# Fitting a minibinder to DNA polymerase III subunit chi

This site on DNA polymerase III subunit chi, from Hyphomicrobiales, poses a mixed chemical problem. Tryptophan, methionine and proline offer nonpolar surface, but they lie among acidic side chains and polar loop backbone. A binder must cover the first without depriving the rest of hydrogen-bond partners. Every structure and binding outcome here is computed, not measured.

Target sequence: MADVWFYHLDREPVEDVLPGLLARGLQRGLRMAVQSPSVDRLILLSERLWAYEDVAFLAHGDDTTPMPEAQPIFLTASDANPNASAYRFFIDGAEPANVGNLARVSIMFDGNDPAIVEQARALWKRCKAEGHAISYWKQDEERRWKNQASS

Starting minibinder, 91 residues: GTRWRARLKDGTEVIIEFDDRGNAVLEVPSKGIRIPFLLDESKDNVAVLRNREKGITLAITRRSPDRIEVNAILPDGEVKQARPDRDDRNR

Predicted starting complex, target first:
Amino acid sequence: MADVWFYHLDREPVEDVLPGLLARGLQRGLRMAVQSPSVDRLILLSERLWAYEDVAFLAHGDDTTPMPEAQPIFLTASDANPNASAYRFFIDGAEPANVGNLARVSIMFDGNDPAIVEQARALWKRCKAEGHAISYWKQDEERRWKNQASS
Amino acid sequence: GTRWRARLKDGTEVIIEFDDRGNAVLEVPSKGIRIPFLLDESKDNVAVLRNREKGITLAITRRSPDRIEVNAILPDGEVKQARPDRDDRNR
Repeated sequence: MADVWFYHLDREPVEDVLPGLLARGLQRGLRMAVQSPSVDRLILLSERLWAYEDVAFLAHGDDTTPMPEAQPIFLTASDANPNASAYRFFIDGAEPANVGNLARVSIMFDGNDPAIVEQARALWKRCKAEGHAISYWKQDEERRWKNQASS
Repeated sequence: GTRWRARLKDGTEVIIEFDDRGNAVLEVPSKGIRIPFLLDESKDNVAVLRNREKGITLAITRRSPDRIEVNAILPDGEVKQARPDRDDRNR
């Protein structure tokens, strides 16, 4: 059983939101991964991580980085998990291959795209049927993440 | 050999100088730090260098003639990253 968190993106793009979540995970000593089918998105995110507050503090690698097993944050277009992360973010429509192998699955989806919302709803239904703990998060006017529902 | 320079958040300068064999010396002049590294592996645009006495690994990725990414893996497993600039083009 995993905790499955759905992040409804409607006020900010994922590359403006995700670095802060990753920074908090690093402060907790977590190893994390981010999966996207879009190499361009991963490149954009990597640049934001290099620039986040100061260059040297959001250590990360991607599919082109040597020694990915050492990286606390791993960005990938595949299902690979070389840094043995238990906390995995899925963006741009990526879906987890096996939710049960993870402690936290974070689905970050574009809430302004009806097809993407429907995809997220279908995944929610499957995760609930499989017995995972589900939480839904949305930003308020001050861009704070608020839990809107749990199951 | 090439020479690369990065400036950390606190203003500290870090210099990495590679010799013709791919070995390197990492220097932090303001702190009197000088650490040699021996080339362990090299393939394509990637090199791994090690100081086995201190237990530090440098994983280097060359993105262009003037850009590298350095991942310093410390003995405790912490990774420090930098994108130093090439420092020998103006000399």

Each step makes replacements in the binder's parent sequence, the best design up to that point.

## Step 1: isoleucine 73 to valine, arginine 83 to histidine

This pair is predicted to underperform the parent sequence by a wide margin. In the parent, strand residue Ile73 rests on target Met67 and Ala70, while loop residue Arg83 forms a salt bridge with target Glu47 and lies against Trp50. The variant cannot be placed reliably. Both new side chains are shorter, and histidine is mostly uncharged, so either could weaken the fit.

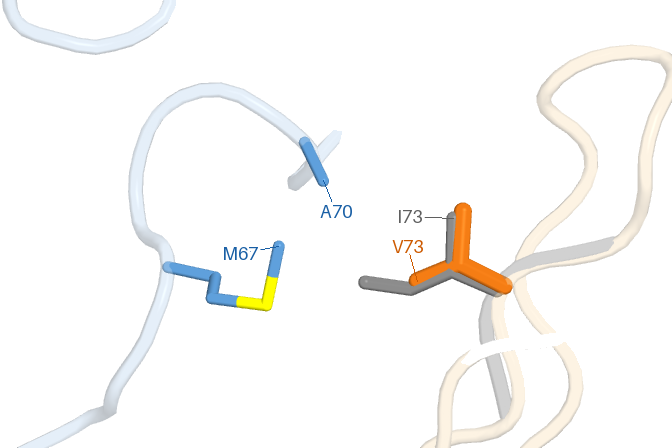
Isoleucine 73 to valine, overlaid on the earlier pose, with the old side chain gray, the new one orange and target Met67 and Ala70 blue. In every panel, a dashed line is a polar contact in that particular model; the description keeps to bonds found in a majority of the models.

## Step 2: lysine 9 to glycine, arginine 50 to glutamate

The variant's predicted grip is looser, and its position uncertain. Glycine removes the loop lysine that pairs with target Asp54 and leans on Phe57. Binder Arg50 only grazes target Met67, but reversing its charge may also be costly near an acidic site.

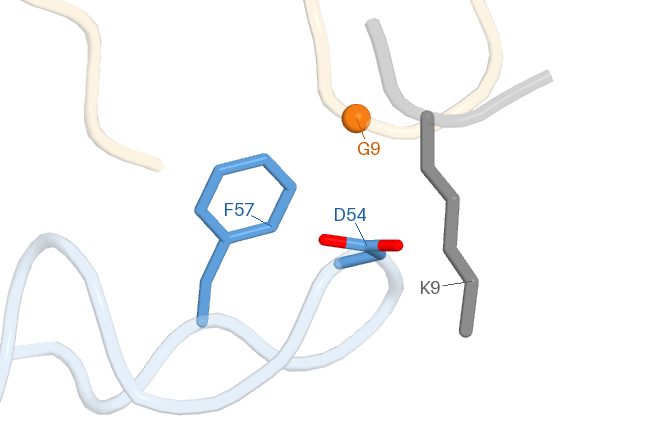
Lysine 9 to glycine, with target Asp54 and Phe57.

## Step 3: isoleucine 60 to leucine, alanine 82 to leucine

With these replacements, the complex is expected to form far less readily. The original strand residues merely brush target Pro66 and Trp50, respectively, and no dependable arrangement emerges for the variant. Such faint contacts do not explain the loss.

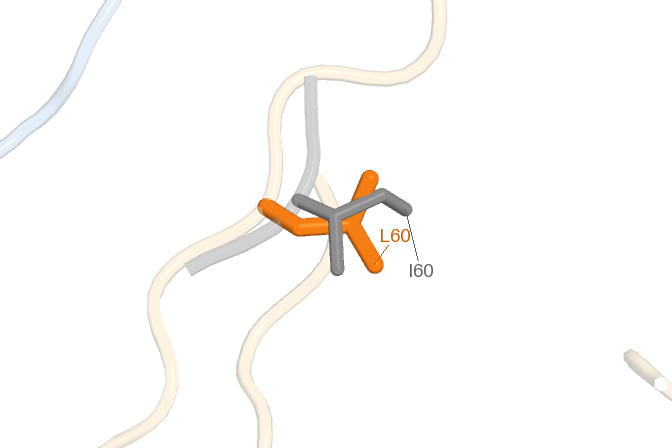
Isoleucine 60 to leucine, with no target residue near enough to draw.

## Step 4: isoleucine 16 to valine, valine 46 to asparagine

The modelled complex seems more tightly bound, and this variant becomes the parent sequence. Binder position 16 makes no lasting target contact in either form. On its strand, Asn46 keeps valine's contact with target Pro66 and adds a hydrogen bond to the Thr64 backbone. A small amide plausibly suits this loop, although the replacements are not tested separately.

Elsewhere, binder Ala59 gains contact with target Met67, binder Arg63 gains a salt bridge with target Asp62, and binder Val79 leaves target Ala70.

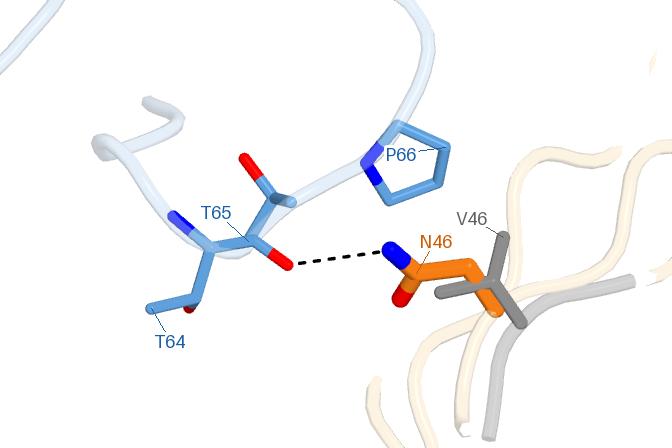
Valine 46 to asparagine, with target Thr64, Thr65 and Pro66.

## Step 5: asparagine 46 to histidine, valine 48 to phenylalanine

This variant ranks far below its parent in the prediction. His46 still meets target Pro66 but loses the Thr64 backbone bond, while Phe48 extends valine's contact with target Met67 to Pro66. Step 4's shifts at binder Ala59, Arg63 and Val79 reverse, suggesting that the bulky rings change how the binder sits.

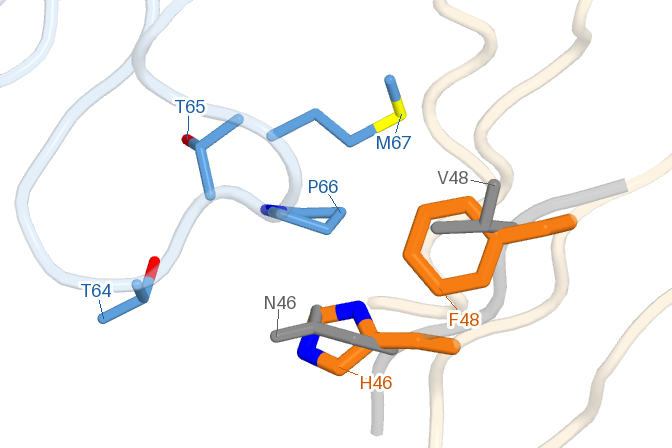
Asparagine 46 to histidine and valine 48 to phenylalanine, with target Thr64 through Met67.

## Step 6: lysine 9 to serine, leucine 58 to alanine

The computed hold on the target is looser. In the current parent, Lys9 hydrogen-bonds to the backbone of target Ala51, whereas serine only skims Asp54 and Val55. Binder position 58 has no stable target contact either way, though shrinking it could affect the fold.

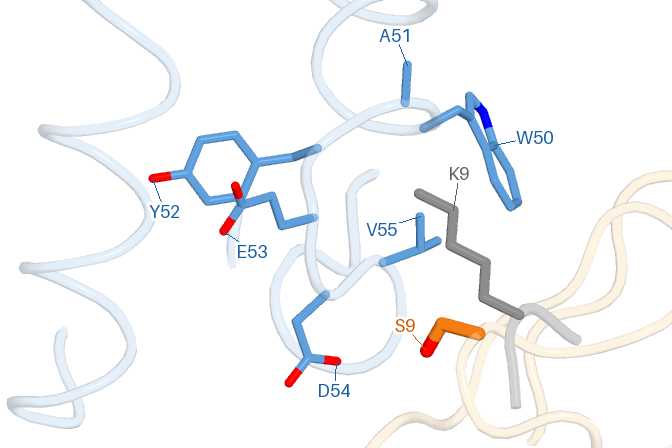
Lysine 9 to serine, with target Trp50 through Val55.

## Step 7: alanine 47 to methionine, valine 48 to glutamate

Here the complex is predicted to assemble much less readily, with no trustworthy geometry. In the parent, Ala47 hardly reaches target Pro66, and Val48 sits against target Met67. A carboxylate is a poor partner for methionine, though the added bulk at binder position 47 may also matter.

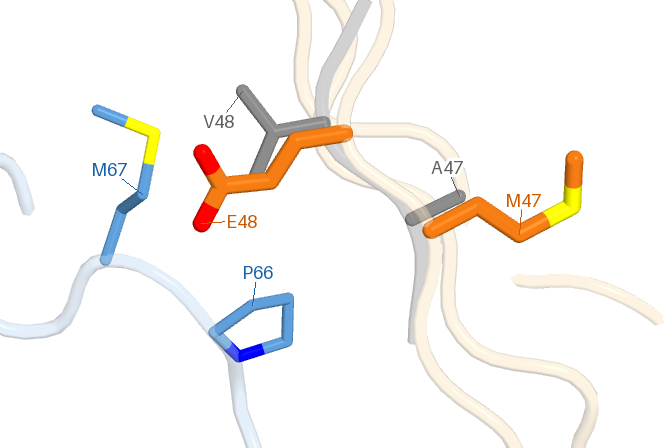
Valine 48 to glutamate and alanine 47 to methionine, with target Pro66 and Met67.

## Step 8: alanine 82 to leucine, arginine 83 to glycine

The modelled pair seems far more loosely bound, and its arrangement is unresolved. Glycine has no side chain to replace arginine's contacts with target Glu47 and Trp50. However, leucine at binder position 82, on the fringe of that tryptophan, also features in step 3's loss.

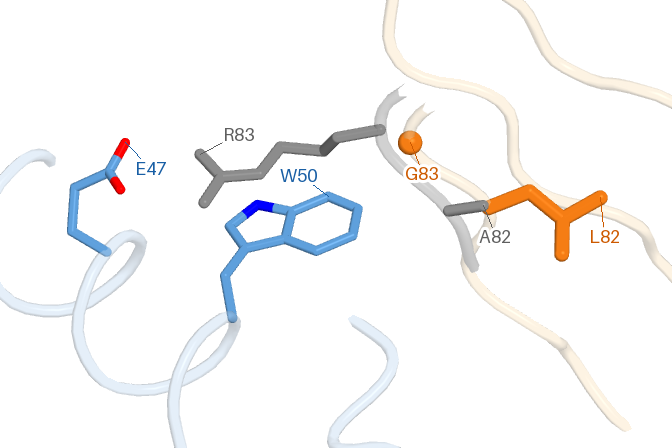
Arginine 83 to glycine and alanine 82 to leucine, overlaid on the earlier pose, with target Glu47 and Trp50.

## Step 9: glutamate 69 to aspartate, glutamine 81 to asparagine

These replacements are predicted to trail the parent badly. Both original strand residues lie against target Trp50, and Gln81 also touches target Ala59 and bonds to the His60 backbone. The variant has no credible placement. Each replacement keeps its functional group but loses a methylene, so reach may matter.

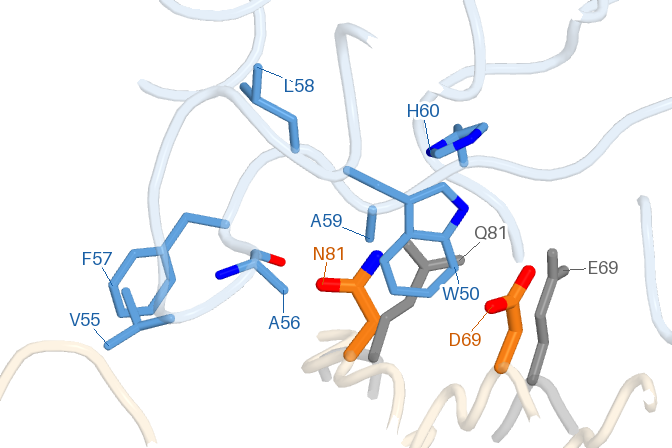
Glutamine 81 to asparagine and glutamate 69 to aspartate, with target Trp50 and Val55 through His60.

## Step 10: asparagine 46 to aspartate, valine 48 to threonine

The predicted grip is much looser, and the binder's position is unclear. Shapes change little here, but chemistry does. Aspartate lacks the amide donor that asparagine can offer the target's Thr64 backbone, and threonine brings a hydroxyl to the nonpolar contact with target Met67.

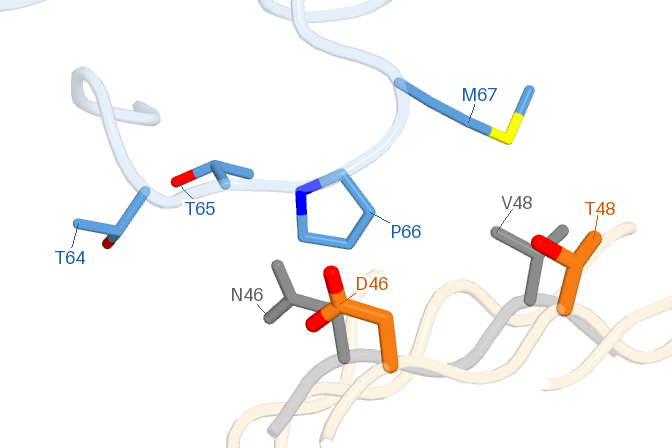
Asparagine 46 to aspartate and valine 48 to threonine, with target Thr64 through Met67.

## Step 11: arginine 63 to glutamine, arginine 83 to phenylalanine

This complex is expected to form far less readily, and its structure is uncertain. In the parent, strand residue Arg63 engages target Asp62 and Thr64, while Arg83 pairs with target Glu47. Phenylalanine could in principle cover target Trp50, but neither newcomer can form a salt bridge.

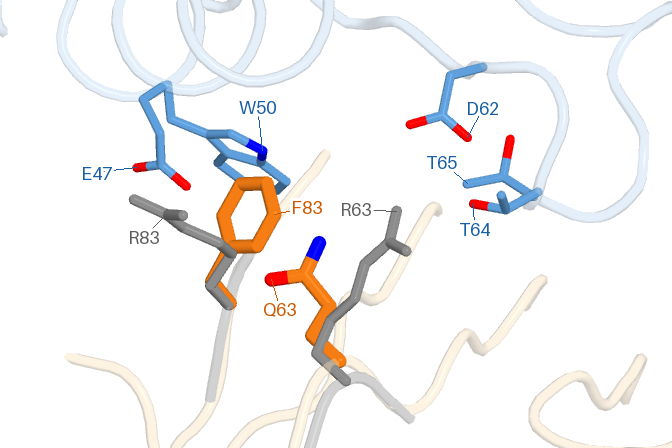
Arginine 63 to glutamine and arginine 83 to phenylalanine, overlaid on the earlier pose, with target Glu47, Trp50, Asp62 and Thr64.

## Step 12: lysine 9 to leucine, glutamine 81 to methionine

The computed complex seems much more loosely bound. Leu9 trades the backbone bond to target Ala51 for contact with Val55. Met81 lies along target Trp50, Ala59 and His60 but loses the His60 backbone bond, and binder Asn71 releases target Gln71. Nonpolar contact apparently does not repay the lost hydrogen bonds.

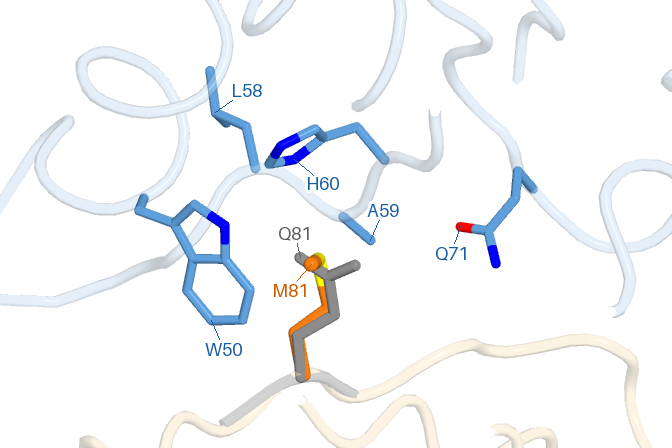
Glutamine 81 to methionine, with target Trp50, Leu58, Ala59, His60 and Gln71.

## Step 13: arginine 63 to lysine, isoleucine 73 to leucine

The prediction puts this variant far behind its parent. Lys63 keeps the charge, yet loses the salt bridge to target Asp62 and only grazes Thr64. Leu73 retains target Met67 and Ala70. Binder Asn46 and Ala59 also lose their links to target Thr64 and Met67, respectively, so even conservative replacements seem able to unsettle this loop contact.

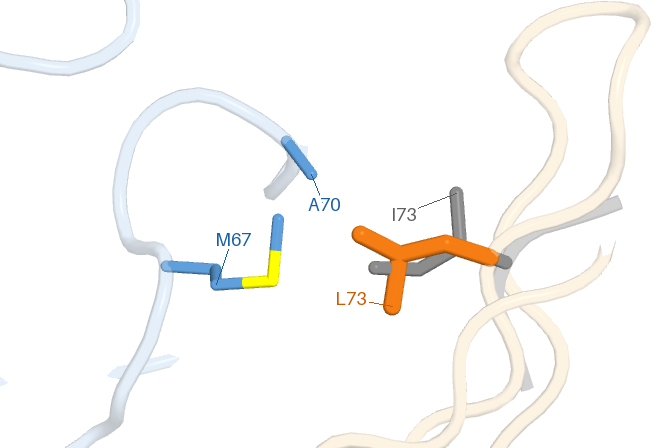
Isoleucine 73 to leucine, with target Met67 and Ala70.

## Step 14: asparagine 46 to leucine, alanine 47 to isoleucine

The modelled grip is far looser. Leu46 keeps target Pro66 but cannot bond to the Thr64 backbone, and Ile47 loses alanine's slight contact with that proline. Binder Lys9 gains a backbone bond to target Glu53, evidently too little to compensate.

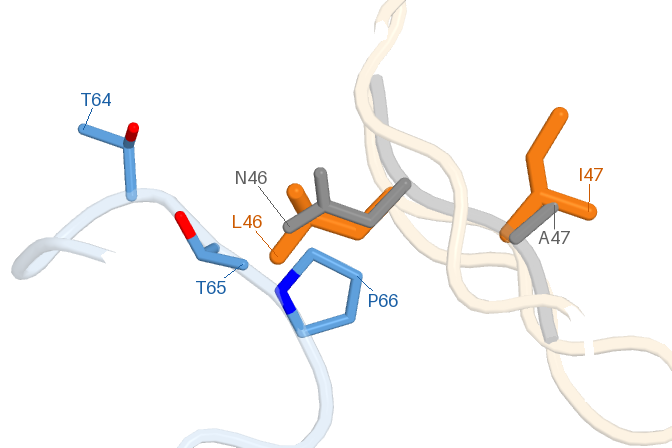
Asparagine 46 to leucine and alanine 47 to isoleucine, with target Thr64, Thr65 and Pro66.

## Step 15: alanine 47 to serine, valine 79 to leucine

The complex is predicted to come together less readily. Ser47 gives up the faint contact with target Pro66, and strand position 79 shifts from target Ala59 and Pro72 to Ala70 and Gln71. Binder Val48 and Ala59 both lose target Met67, perhaps because the longer leucine displaces the sheet.

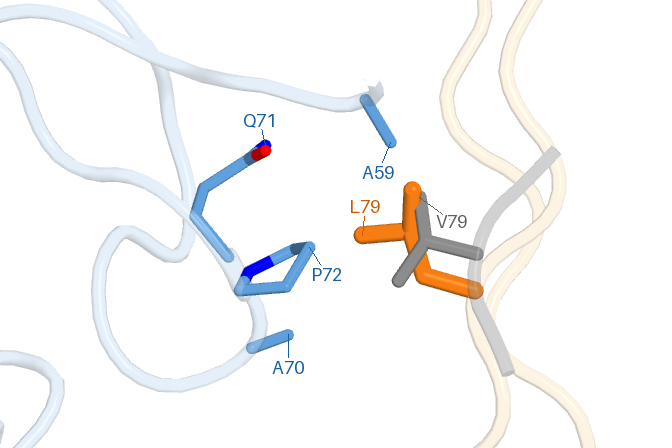
Valine 79 to leucine, with target Ala59, Ala70, Gln71 and Pro72.

## Step 16: lysine 9 to glutamate, arginine 83 to lysine

In the model, the partners seem far more loosely bound, with no reliable arrangement. Glutamate cannot donate lysine's bond to the target's Ala51 backbone, and it adds negative charge near an acidic loop. Lys83 stays positive for target Glu47 but lacks arginine's flat guanidinium group, which may suit Trp50.

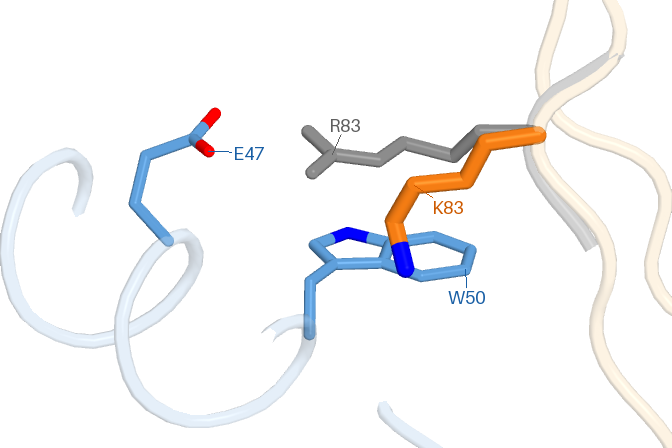
Arginine 83 to lysine, overlaid on the earlier pose, with target Glu47 and Trp50.

## Step 17: glutamate 17 to threonine, asparagine 71 to glutamine

This pair is predicted to outperform the parent by a wide margin and is carried forward. Binder position 17 has no persistent target contact before or after. On its strand, binder Gln71 keeps asparagine's hydrogen bond to target Gln71 and also reaches the His60 backbone. Binder Lys9 and Gln81 gain bonds to the backbones of target Glu53 and Leu58, respectively. The longer amide is a plausible cause, but removing an acidic residue could also help.

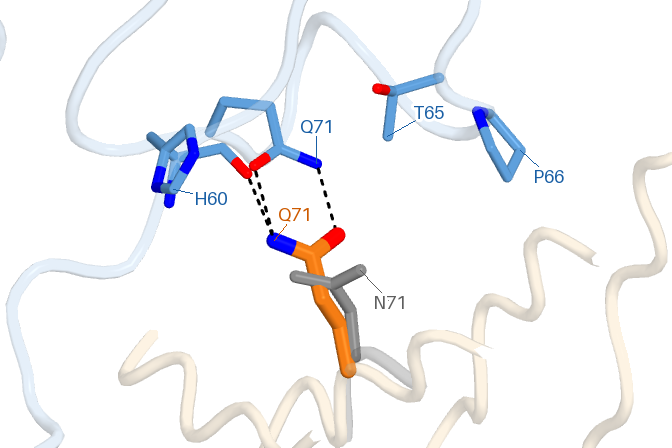
Asparagine 71 to glutamine, with target His60, Thr65, Pro66 and Gln71.

## What this target asks of a binder

The best design combines the replacements from steps 4 and 17. It is predicted to bind far better than the start, with a confidently modelled interface.

Final sequence: GTRWRARLKDGTEVIVTFDDRGNAVLEVPSKGIRIPFLLDESKDNNAVLRNREKGITLAITRRSPDRIEVQAILPDGEVKQARPDRDDRNR

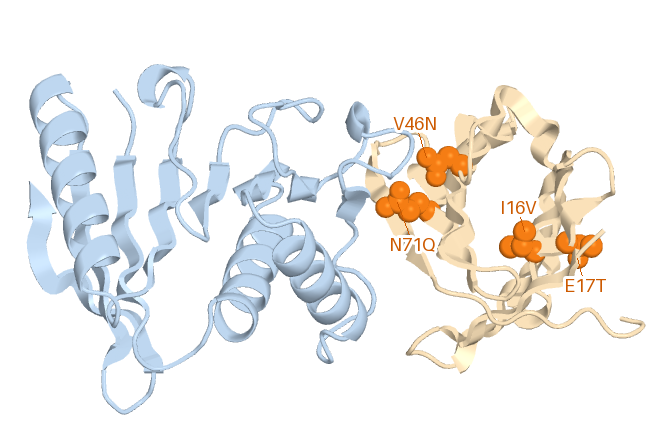
The final complex, with the target pale blue, the binder pale orange and side chains that differ from the start as orange spheres.

The predictions favor binder amides that reach the target's backbone: Asn46 for Thr64, Gln71 for His60, and Gln81 for Leu58 and His60. They also favor modest, branched nonpolar side chains, with Val48 and Ile73 on target Met67 and Val79 on target Ala59 and Pro72.

Long charged residues complete the interface. Binder Arg83 pairs with target Glu47 and joins binder Glu69 and Gln81 around target Trp50. Binder Arg63 bonds to target Thr64, and binder Lys9 to the target's Glu53 backbone.

Because replacements come in pairs, individual effects remain inferences. Still, the predictions argue against shortening these side chains, exchanging hydrogen-bond donors for nonpolar groups, putting bulky or polar residues against target Met67, adding negative charge, or treating lysine as a substitute for arginine.